User: The target is the bacterial flagellar secretion chaperone FliS.

Target sequence: MGEMIWHHLPLFLARGTAMVDILDAYKETAITTMDRGKLVVMLYEGAIRFLRMAMEQIDAKDYIAKGRYIGRAQDIIWELNSVLNMELGGQIAQNLRSLYLYMNRRLNQANIKADKQIIQEVISLLEILHQGWKAIAE

Starting binder: MTEEERRRRRRRLLRKLVRGPNPGANVDDDDDDVDYPGLDDPEDRAEFLAAVDRAHEENPDATDYELGIMFPAIYAAAVQRAAARRR

Predicted structure:
């Protein structure tokens, strides 16, 4: 069931306010900090996986599939922005928001140029955040 | 919380960030020798560490959970700026 969350999360999270309300209830009541941290870790892992798939599709010259994978990663990054803004206040939220905005702008450029180096830059940033959340979740 | 306790917390969280949740049996007190991938330029590393110190000082009531989110965000932003300078 946990592994299947990745297959359903983009659609579920992309449904907007209702999913955000559910996540808020979880972080206030039944879901512990560890459970919320694992959800965030799974979101980072999904985004990284889609970006690696996009790089494979650039190599295969399948630019339609590349664009789909980049788009899916961007959807996850937007959801991370939404979820984490609600958990965190002030300066922490602003730093993360700026970083996610940067990532999505760079991914737009990577999509236009089919540029794997830009995708790898974004993966490197996601890996840093992923490592930080893994340290908290464990 | 004392200044020494805050410095120890900061050092512990930064080690987890760079080396992972369980960095093995290192536990030595020489954490100042930690490398930060993506911050090879000493000026970039110094800027990152100064930003960590400032954020910690500005948030004296921050929990380990909040610091554990804040420090990786500062690190990722520092890596992004260092990469932009190379472009």
């Amino acid at each position: 069931m946990g592994e299947m969350i990745w297959h359903h999360l983009p659609l579920f999270l992309a449904r907007g306010t209702a999913m955000v309300d559910i996540l808020d209830a979880y972080k206030e009541t039944a879901i512990t900090t560890m459970d919320r941290g694992k959800l965030v870790v799974m979101l980072y892992e999904g985004a990284i996986r889609f970006l690696r798939m996009a790089m494979e599709q650039i190599d295969a010259k399948d630019y339609i599939a590349k664009g789909r994978y980049i788009g899916r990663a961007q959807d996850i990054i937007w959801e991370l922005n939404s979820v984490l803004n609600m958990e965190l206040g002030g300066q922490i939220a602003q730093n993360l928001r700026s970083l996610y905005l940067y990532m999505n702008r760079r991914l737009n450029q990577a999509n236009i140029k089919a540029d794997k180096q830009i995708i790898q830059e974004v993966i490197s940033l996601l890996e840093i955040l992923h490592q930080g959340w893994k340290a908290i979740a464990e | 919380m004392t200044e020494e306790e805050r410095r120890r917390r900061r050092r512990r969280l930064l080690r987890k960030l760079v080396r992972g949740p369980n960095p093995g049996a290192n536990v030595d007190d020489d954490d100042d020798d930690v490398d930060y991938p993506g911050l090879d330029d000493p000026e970039d590393r110094a800027e990152f560490l100064a930003a960590v110190d400032r954020a910690h000082e500005e948030n004296p009531d921050a929990t380990d959970y909040e610091l554990g989110i804040m420090f990786p965000a500062i690190y990722a932003a520092a890596v992004q700026r260092a990469a932009a300078r190379r472009r």

All structures and binding effects here are computational predictions, not experimental measurements.

What does P72G+A77I do to the binder?

Model: In binder helix 3, Pro72 rests on target Gly132 and Ala77 grazes target Leu99. The design is predicted to bind far more weakly, so the starting binder remains the parent. No reliable pose emerges. Flexible glycine may loosen the helix and remove a snug fit, though the edits are not separated.

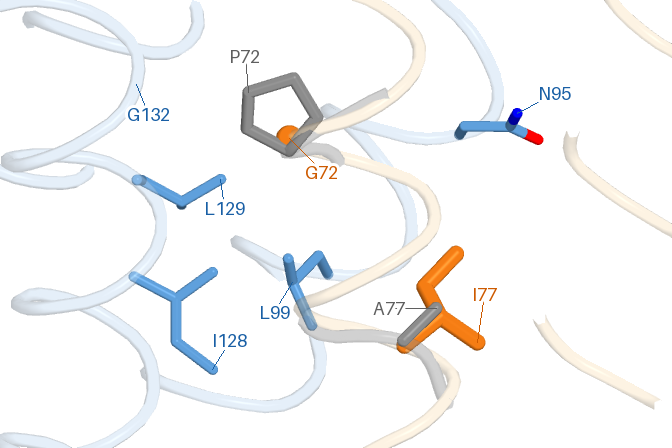
P72G+A77I overlaid on the parent's pose, with old side chains gray, new ones orange, and target Asn95, Leu99, Ile128, Leu129 and Gly132 blue. Throughout, dashed lines are the polar contacts of just the one model drawn; some don't hold up in repeat predictions, and the text doesn't count them.

User: What about Y75F+Q80R?

Model: On helix 3, Tyr75 touches target Ile128, and Gln80 lies against target Tyr102 and Leu125. The pair is computed to be strongly unfavorable. The binder has no dependable placement; arginine's charge may suit that largely hydrophobic patch poorly, or the tyrosine hydroxyl may matter.

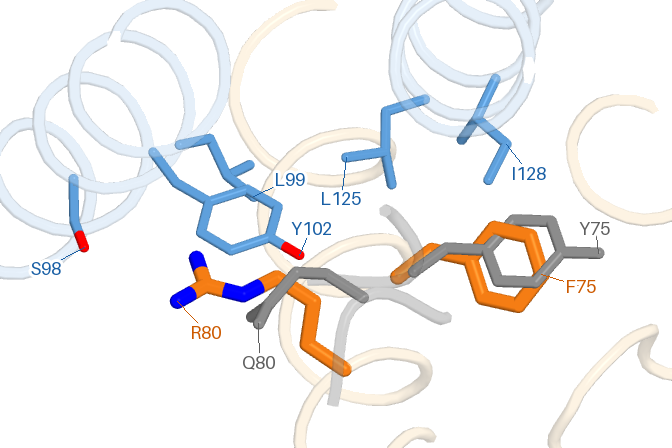
Y75F+Q80R with target Ser98, Leu99, Tyr102, Leu125 and Ile128.

User: And A73S+Q80M?

Model: Ala73, also on helix 3, contacts target Leu96, while Gln80 meets target Tyr102 and Leu125. The modelled interaction gets much stronger, and this becomes the parent. Ser73 and Met80 keep those partners, but the pose shifts: binder Leu17 reaches target Gln131, binder Ala76 meets target Leu99, and binder Arg87 hydrogen-bonds to target Tyr102. Methionine plausibly suits its hydrophobic neighbors better than glutamine, although serine may contribute.

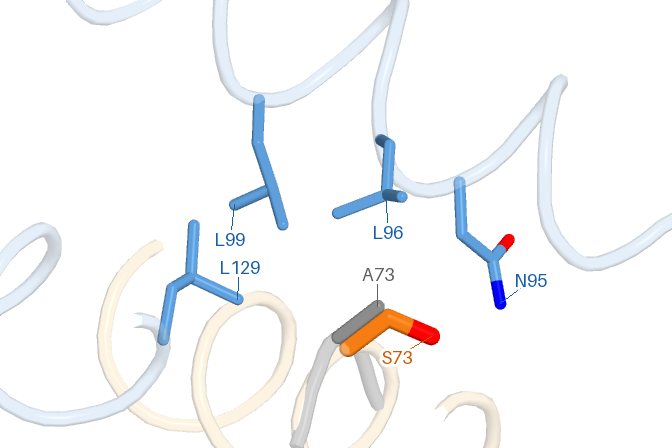
A73S with target Asn95, Leu96, Leu99 and Leu129.

User: How does I74Y+V79R fare?

Model: In helix 3, Ile74 brushes target Asn95, and Val79 sits against target Leu125 and Ile128. The predicted effect is negative. Tyr74 settles against Asn95 and binder Tyr65 gains target Trp133, but Arg79 keeps only Ile128. Binder Leu17, Ala76 and Arg87 also lose their links to target Gln131, Leu129 and Tyr102, respectively. Compact, nonpolar valine probably fits this surface better than arginine.

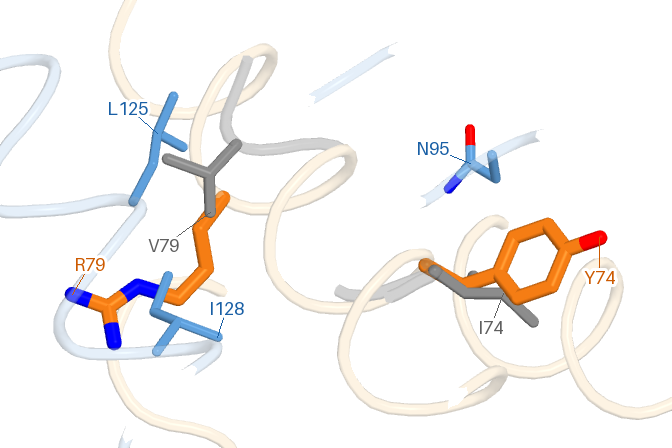
I74Y+V79R with target Asn95, Leu125 and Ile128.

User: What happens with P72M+A76R?

Model: Pro72 covers target Gly132, and Ala76, a helical turn along, nestles among target Leu99, Ile128 and Leu129. The pair is predicted to weaken binding greatly. No trustworthy pose results, perhaps because long side chains hold the helices apart and arginine brings charge into a greasy site.

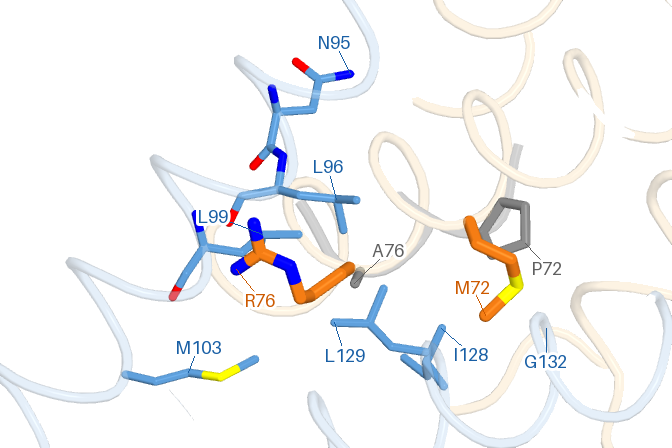
P72M+A76R overlaid on the parent's pose, with target residues including Leu99, Ile128, Leu129 and Gly132.

User: And K16R+M80E?

Model: Lys16 in helix 1 touches target Ala135, while Met80 lies on target Tyr102 and Leu125. This design is predicted to bind more weakly. It adopts a different pose, where Arg16 has no lasting contact and Glu80 meets target Trp133 and forms a salt bridge with target Arg36. Glutamate may be poorly accommodated at methionine's former site.

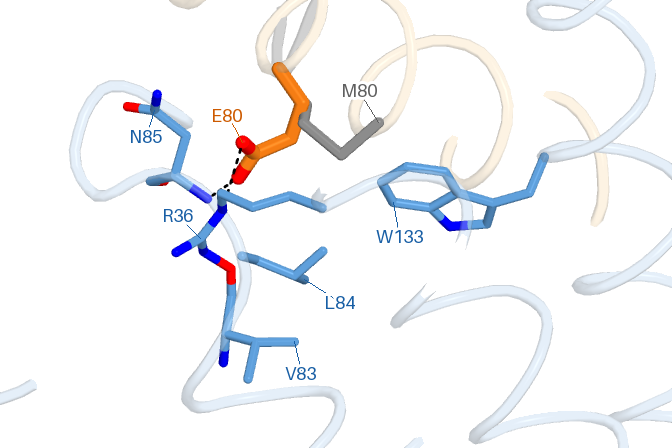
M80E with target Arg36, Val83, Leu84, Asn85 and Trp133, the parent overlaid on the new pose.

User: What does P21L+A83R do?

Model: Pro21 in helix 1 contacts target Glu138, and Ala83 in helix 3 just reaches target Glu121. The predicted effect is positive, making this the parent. Leu21 lies against target Glu127, Ile128 and Gln131, while Arg83 leans on Glu121 and hydrogen-bonds to target Ser124. Broader packing and a positive charge near glutamate could both help.

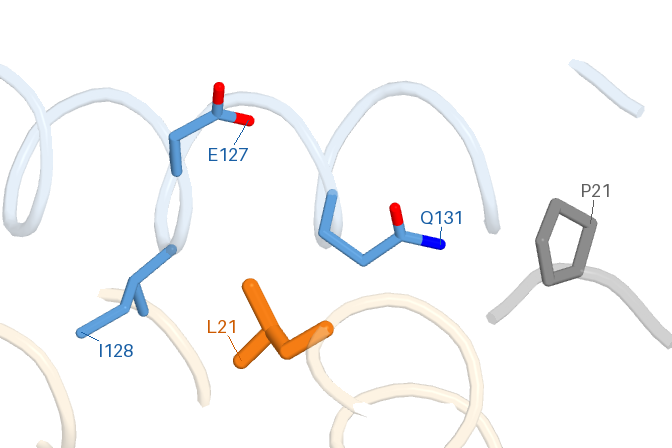
P21L with target Glu127, Ile128 and Gln131, the previous parent overlaid on the new pose.

User: How about Y75N+R83W?

Model: Tyr75 rests on target Ile128, and Arg83 engages target Glu121 and Ser124. The modelled interaction gets much weaker. Without a reliable pose, the reasons are tentative: asparagine offers little hydrophobic surface, and tryptophan puts a bulky neutral ring beside polar partners.

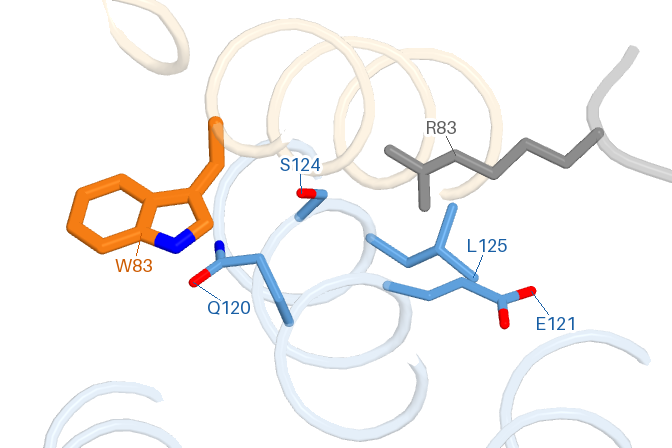
R83W overlaid on the parent's pose, with target Gln120, Glu121, Ser124 and Leu125.

User: And Y65W+P72V?

Model: Tyr65, early in helix 3, touches target Ile136, and Pro72 sits on target Gly132. The combination is computed to be highly unfavorable. The binder's placement is uncertain, as with the other Pro72 replacements, suggesting that proline's particular shape matters here.

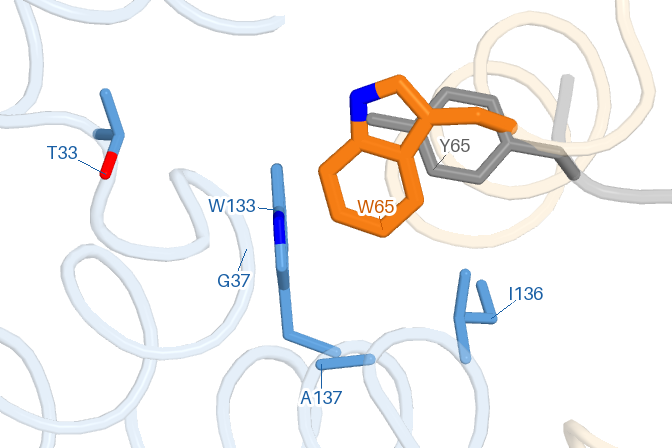
Y65W with target Thr33, Gly37, Trp133, Ile136 and Ala137.

User: What comes of G68E+M80Q?

Model: Gly68 in helix 3 skims target Gly132 and Ile136, while Met80 contacts target Tyr102 and Leu125. The design is predicted to bind much more weakly. Glu68 presses on Ile136 and Gln80 keeps methionine's partners, but binder Lys16 loses its hydrogen bond to the target Ala135 backbone and its salt bridge with target Glu138. Glutamate may crowd or divert that lysine, and glutamine may suit the hydrophobic patch less well.

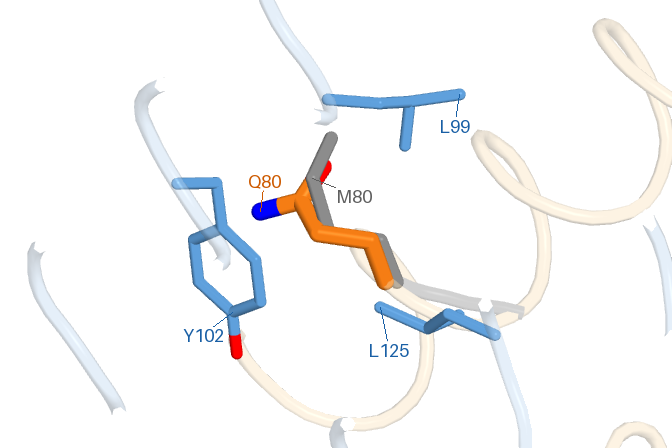
M80Q with target Leu99, Tyr102 and Leu125.

User: What about L17N+Y65W?

Model: Leu17 in helix 1 lies against target Gln131, and Tyr65 against target Ile136. The predicted effect is strongly negative. Asn17 hydrogen-bonds to the backbone of target Ile128, and Trp65 spreads across target Thr33, Leu88, Trp133 and Ile136. These added contacts do not explain the result, though losing leucine's packing may be costly.

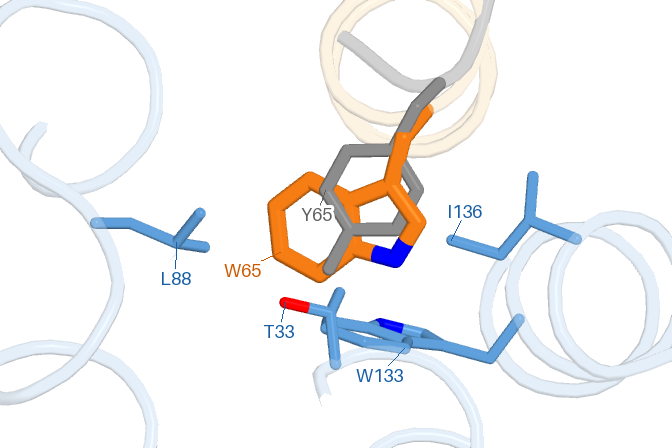
Y65W with target Thr33, Leu88, Trp133 and Ile136.

User: And A76L+R87L?

Model: Ala76 sits among target Leu99, Ile128 and Leu129. Arg87, in the binder's terminal loop, hydrogen-bonds to target Tyr102, forms a salt bridge with target Glu121 and touches the like-charged target Arg106. The edits are predicted to weaken binding sharply. No convincing pose appears. Leucine may be too large at position 76, and it cannot make arginine's polar bonds at 87.

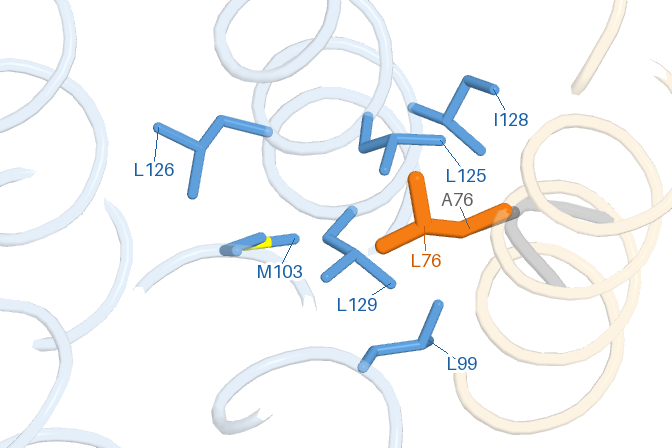
A76L overlaid on the parent's pose, with target Leu99, Met103, Leu125, Leu126, Ile128 and Leu129.

User: How does R8E+A77I fare?

Model: Arg8 in helix 1 has no persistent target contact, and Ala77 only grazes target Leu99. This design is predicted to bind more tightly and becomes the parent. Ile77 fits against target Asn95 and Leu99, while Glu8 still lacks a steady partner. Binder Ser73 trades its packing on target Leu96 for Asn95, and binder Lys16 loses its salt bridge with target Glu138. Isoleucine probably fills spare room, though Glu8 could help indirectly. This also points toward glycine as the liability in P72G+A77I.

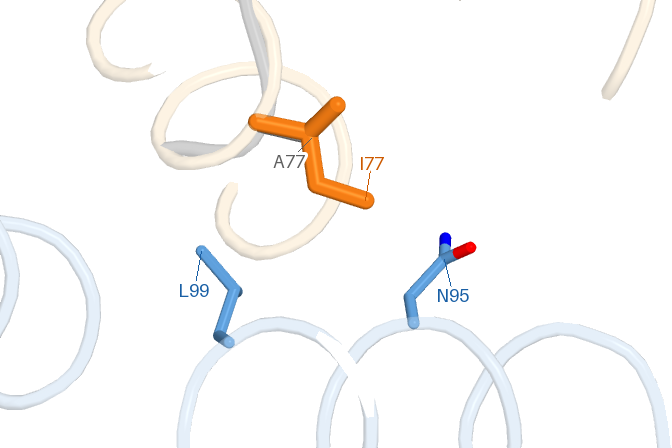
A77I with target Asn95 and Leu99.

User: What does A76P+R87K do?

Model: Ala76 still faces target Leu99, Ile128 and Leu129, and Arg87 engages target Tyr102, Arg106 and Glu121. The modelled interaction gets far weaker, with no well-defined pose. Proline here may distort helix 3, and lysine keeps arginine's charge but perhaps not its bonding geometry.

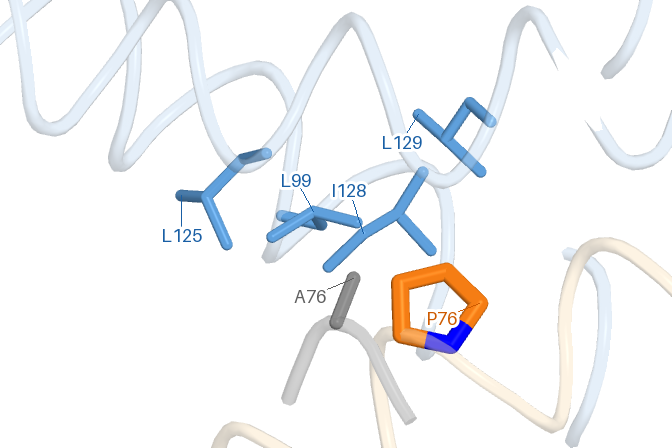
A76P with target Leu99, Leu125, Ile128 and Leu129.

User: And K16V+A55V?

Model: Lys16 touches target Ala135 and hydrogen-bonds to its backbone, while Ala55 in helix 2 brushes target Gln91. The pair is computed to be unfavorable. Val16 scarcely reaches Ala135, and Val55 makes no stable target contact. Losing lysine's reach and hydrogen bond is a plausible cause.

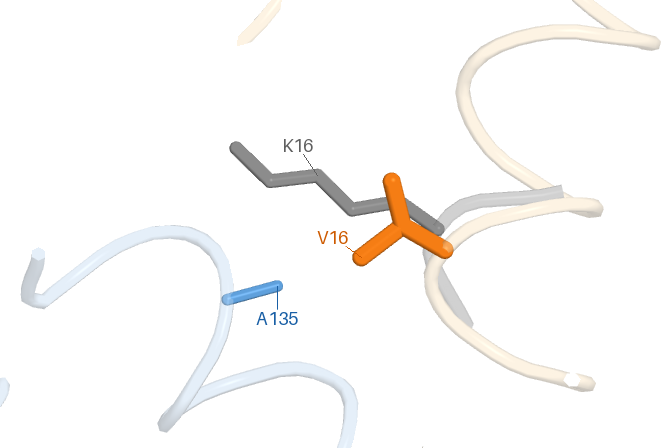
K16V with target Ala135.

User: What about S73L+A76I?

Model: Ser73 touches and hydrogen-bonds to target Asn95, and Ala76 contacts target Leu99, Ile128 and Leu129. The predicted effect is negative and large. The binder cannot be placed reliably. Leucine gives up serine's hydroxyl, and both larger side chains may crowd the closely packed helices.

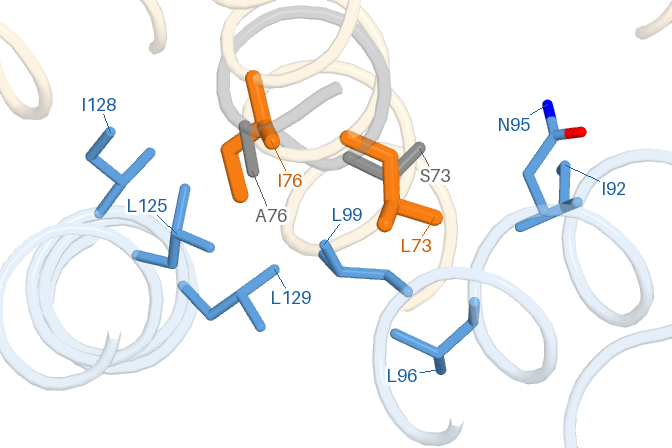
S73L+A76I with target Ile92, Asn95, Leu96, Leu99, Leu125, Ile128 and Leu129.

User: Which design is best overall?

Model: The current parent, carrying R8E+P21L+A73S+A77I+Q80M+A83R. It is predicted to bind far more tightly than the starting binder, with a confidently modelled interface.

Final binder: MTEEERRERRRRLLRKLVRGLNPGANVDDDDDDVDYPGLDDPEDRAEFLAAVDRAHEENPDATDYELGIMFPSIYAIAVMRARARRR

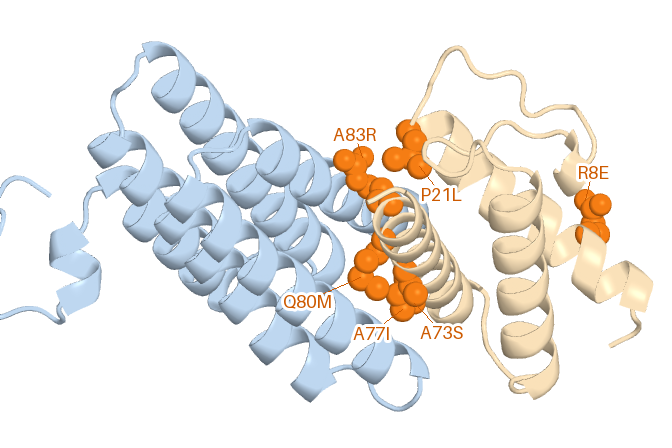
The whole final complex, with the target pale blue, the binder pale orange and side chains that differ from the start as orange spheres.

User: What does this target want from a binder?

Model: The predictions favor a mostly hydrophobic helix 3 lying close against the target's helices. At its center, they favor compact binder residues: Pro72 on target Gly132, Ser73 bonded to target Asn95, and Ala76 among target Leu99, Ile128 and Leu129.

Larger hydrophobic side chains surround these. Binder Ile77 covers target Asn95 and Leu99, binder Tyr75 and Val79 share target Ile128, and binder Met80 lies on target Tyr102 and Leu125. Earlier in the helix, binder Tyr65 and the unedited Ile69 and Met70 together cover target Leu88, Ile92, Trp133 and Ile136.

At the edges, the predictions favor long basic residues, with binder Lys16 reaching the backbone of target Ala135 and binder Arg83 and Arg87 beside target Glu121. Binder Leu17 and Leu21 add packing around target Gln131.

They disfavor replacing binder Pro72, putting bulk or proline at 76, placing charge at 68, 79 or 80, and swapping the hydrophobic residues at 17 or 75 for asparagine. Because the edits all come in pairs, each single-position preference remains an inference.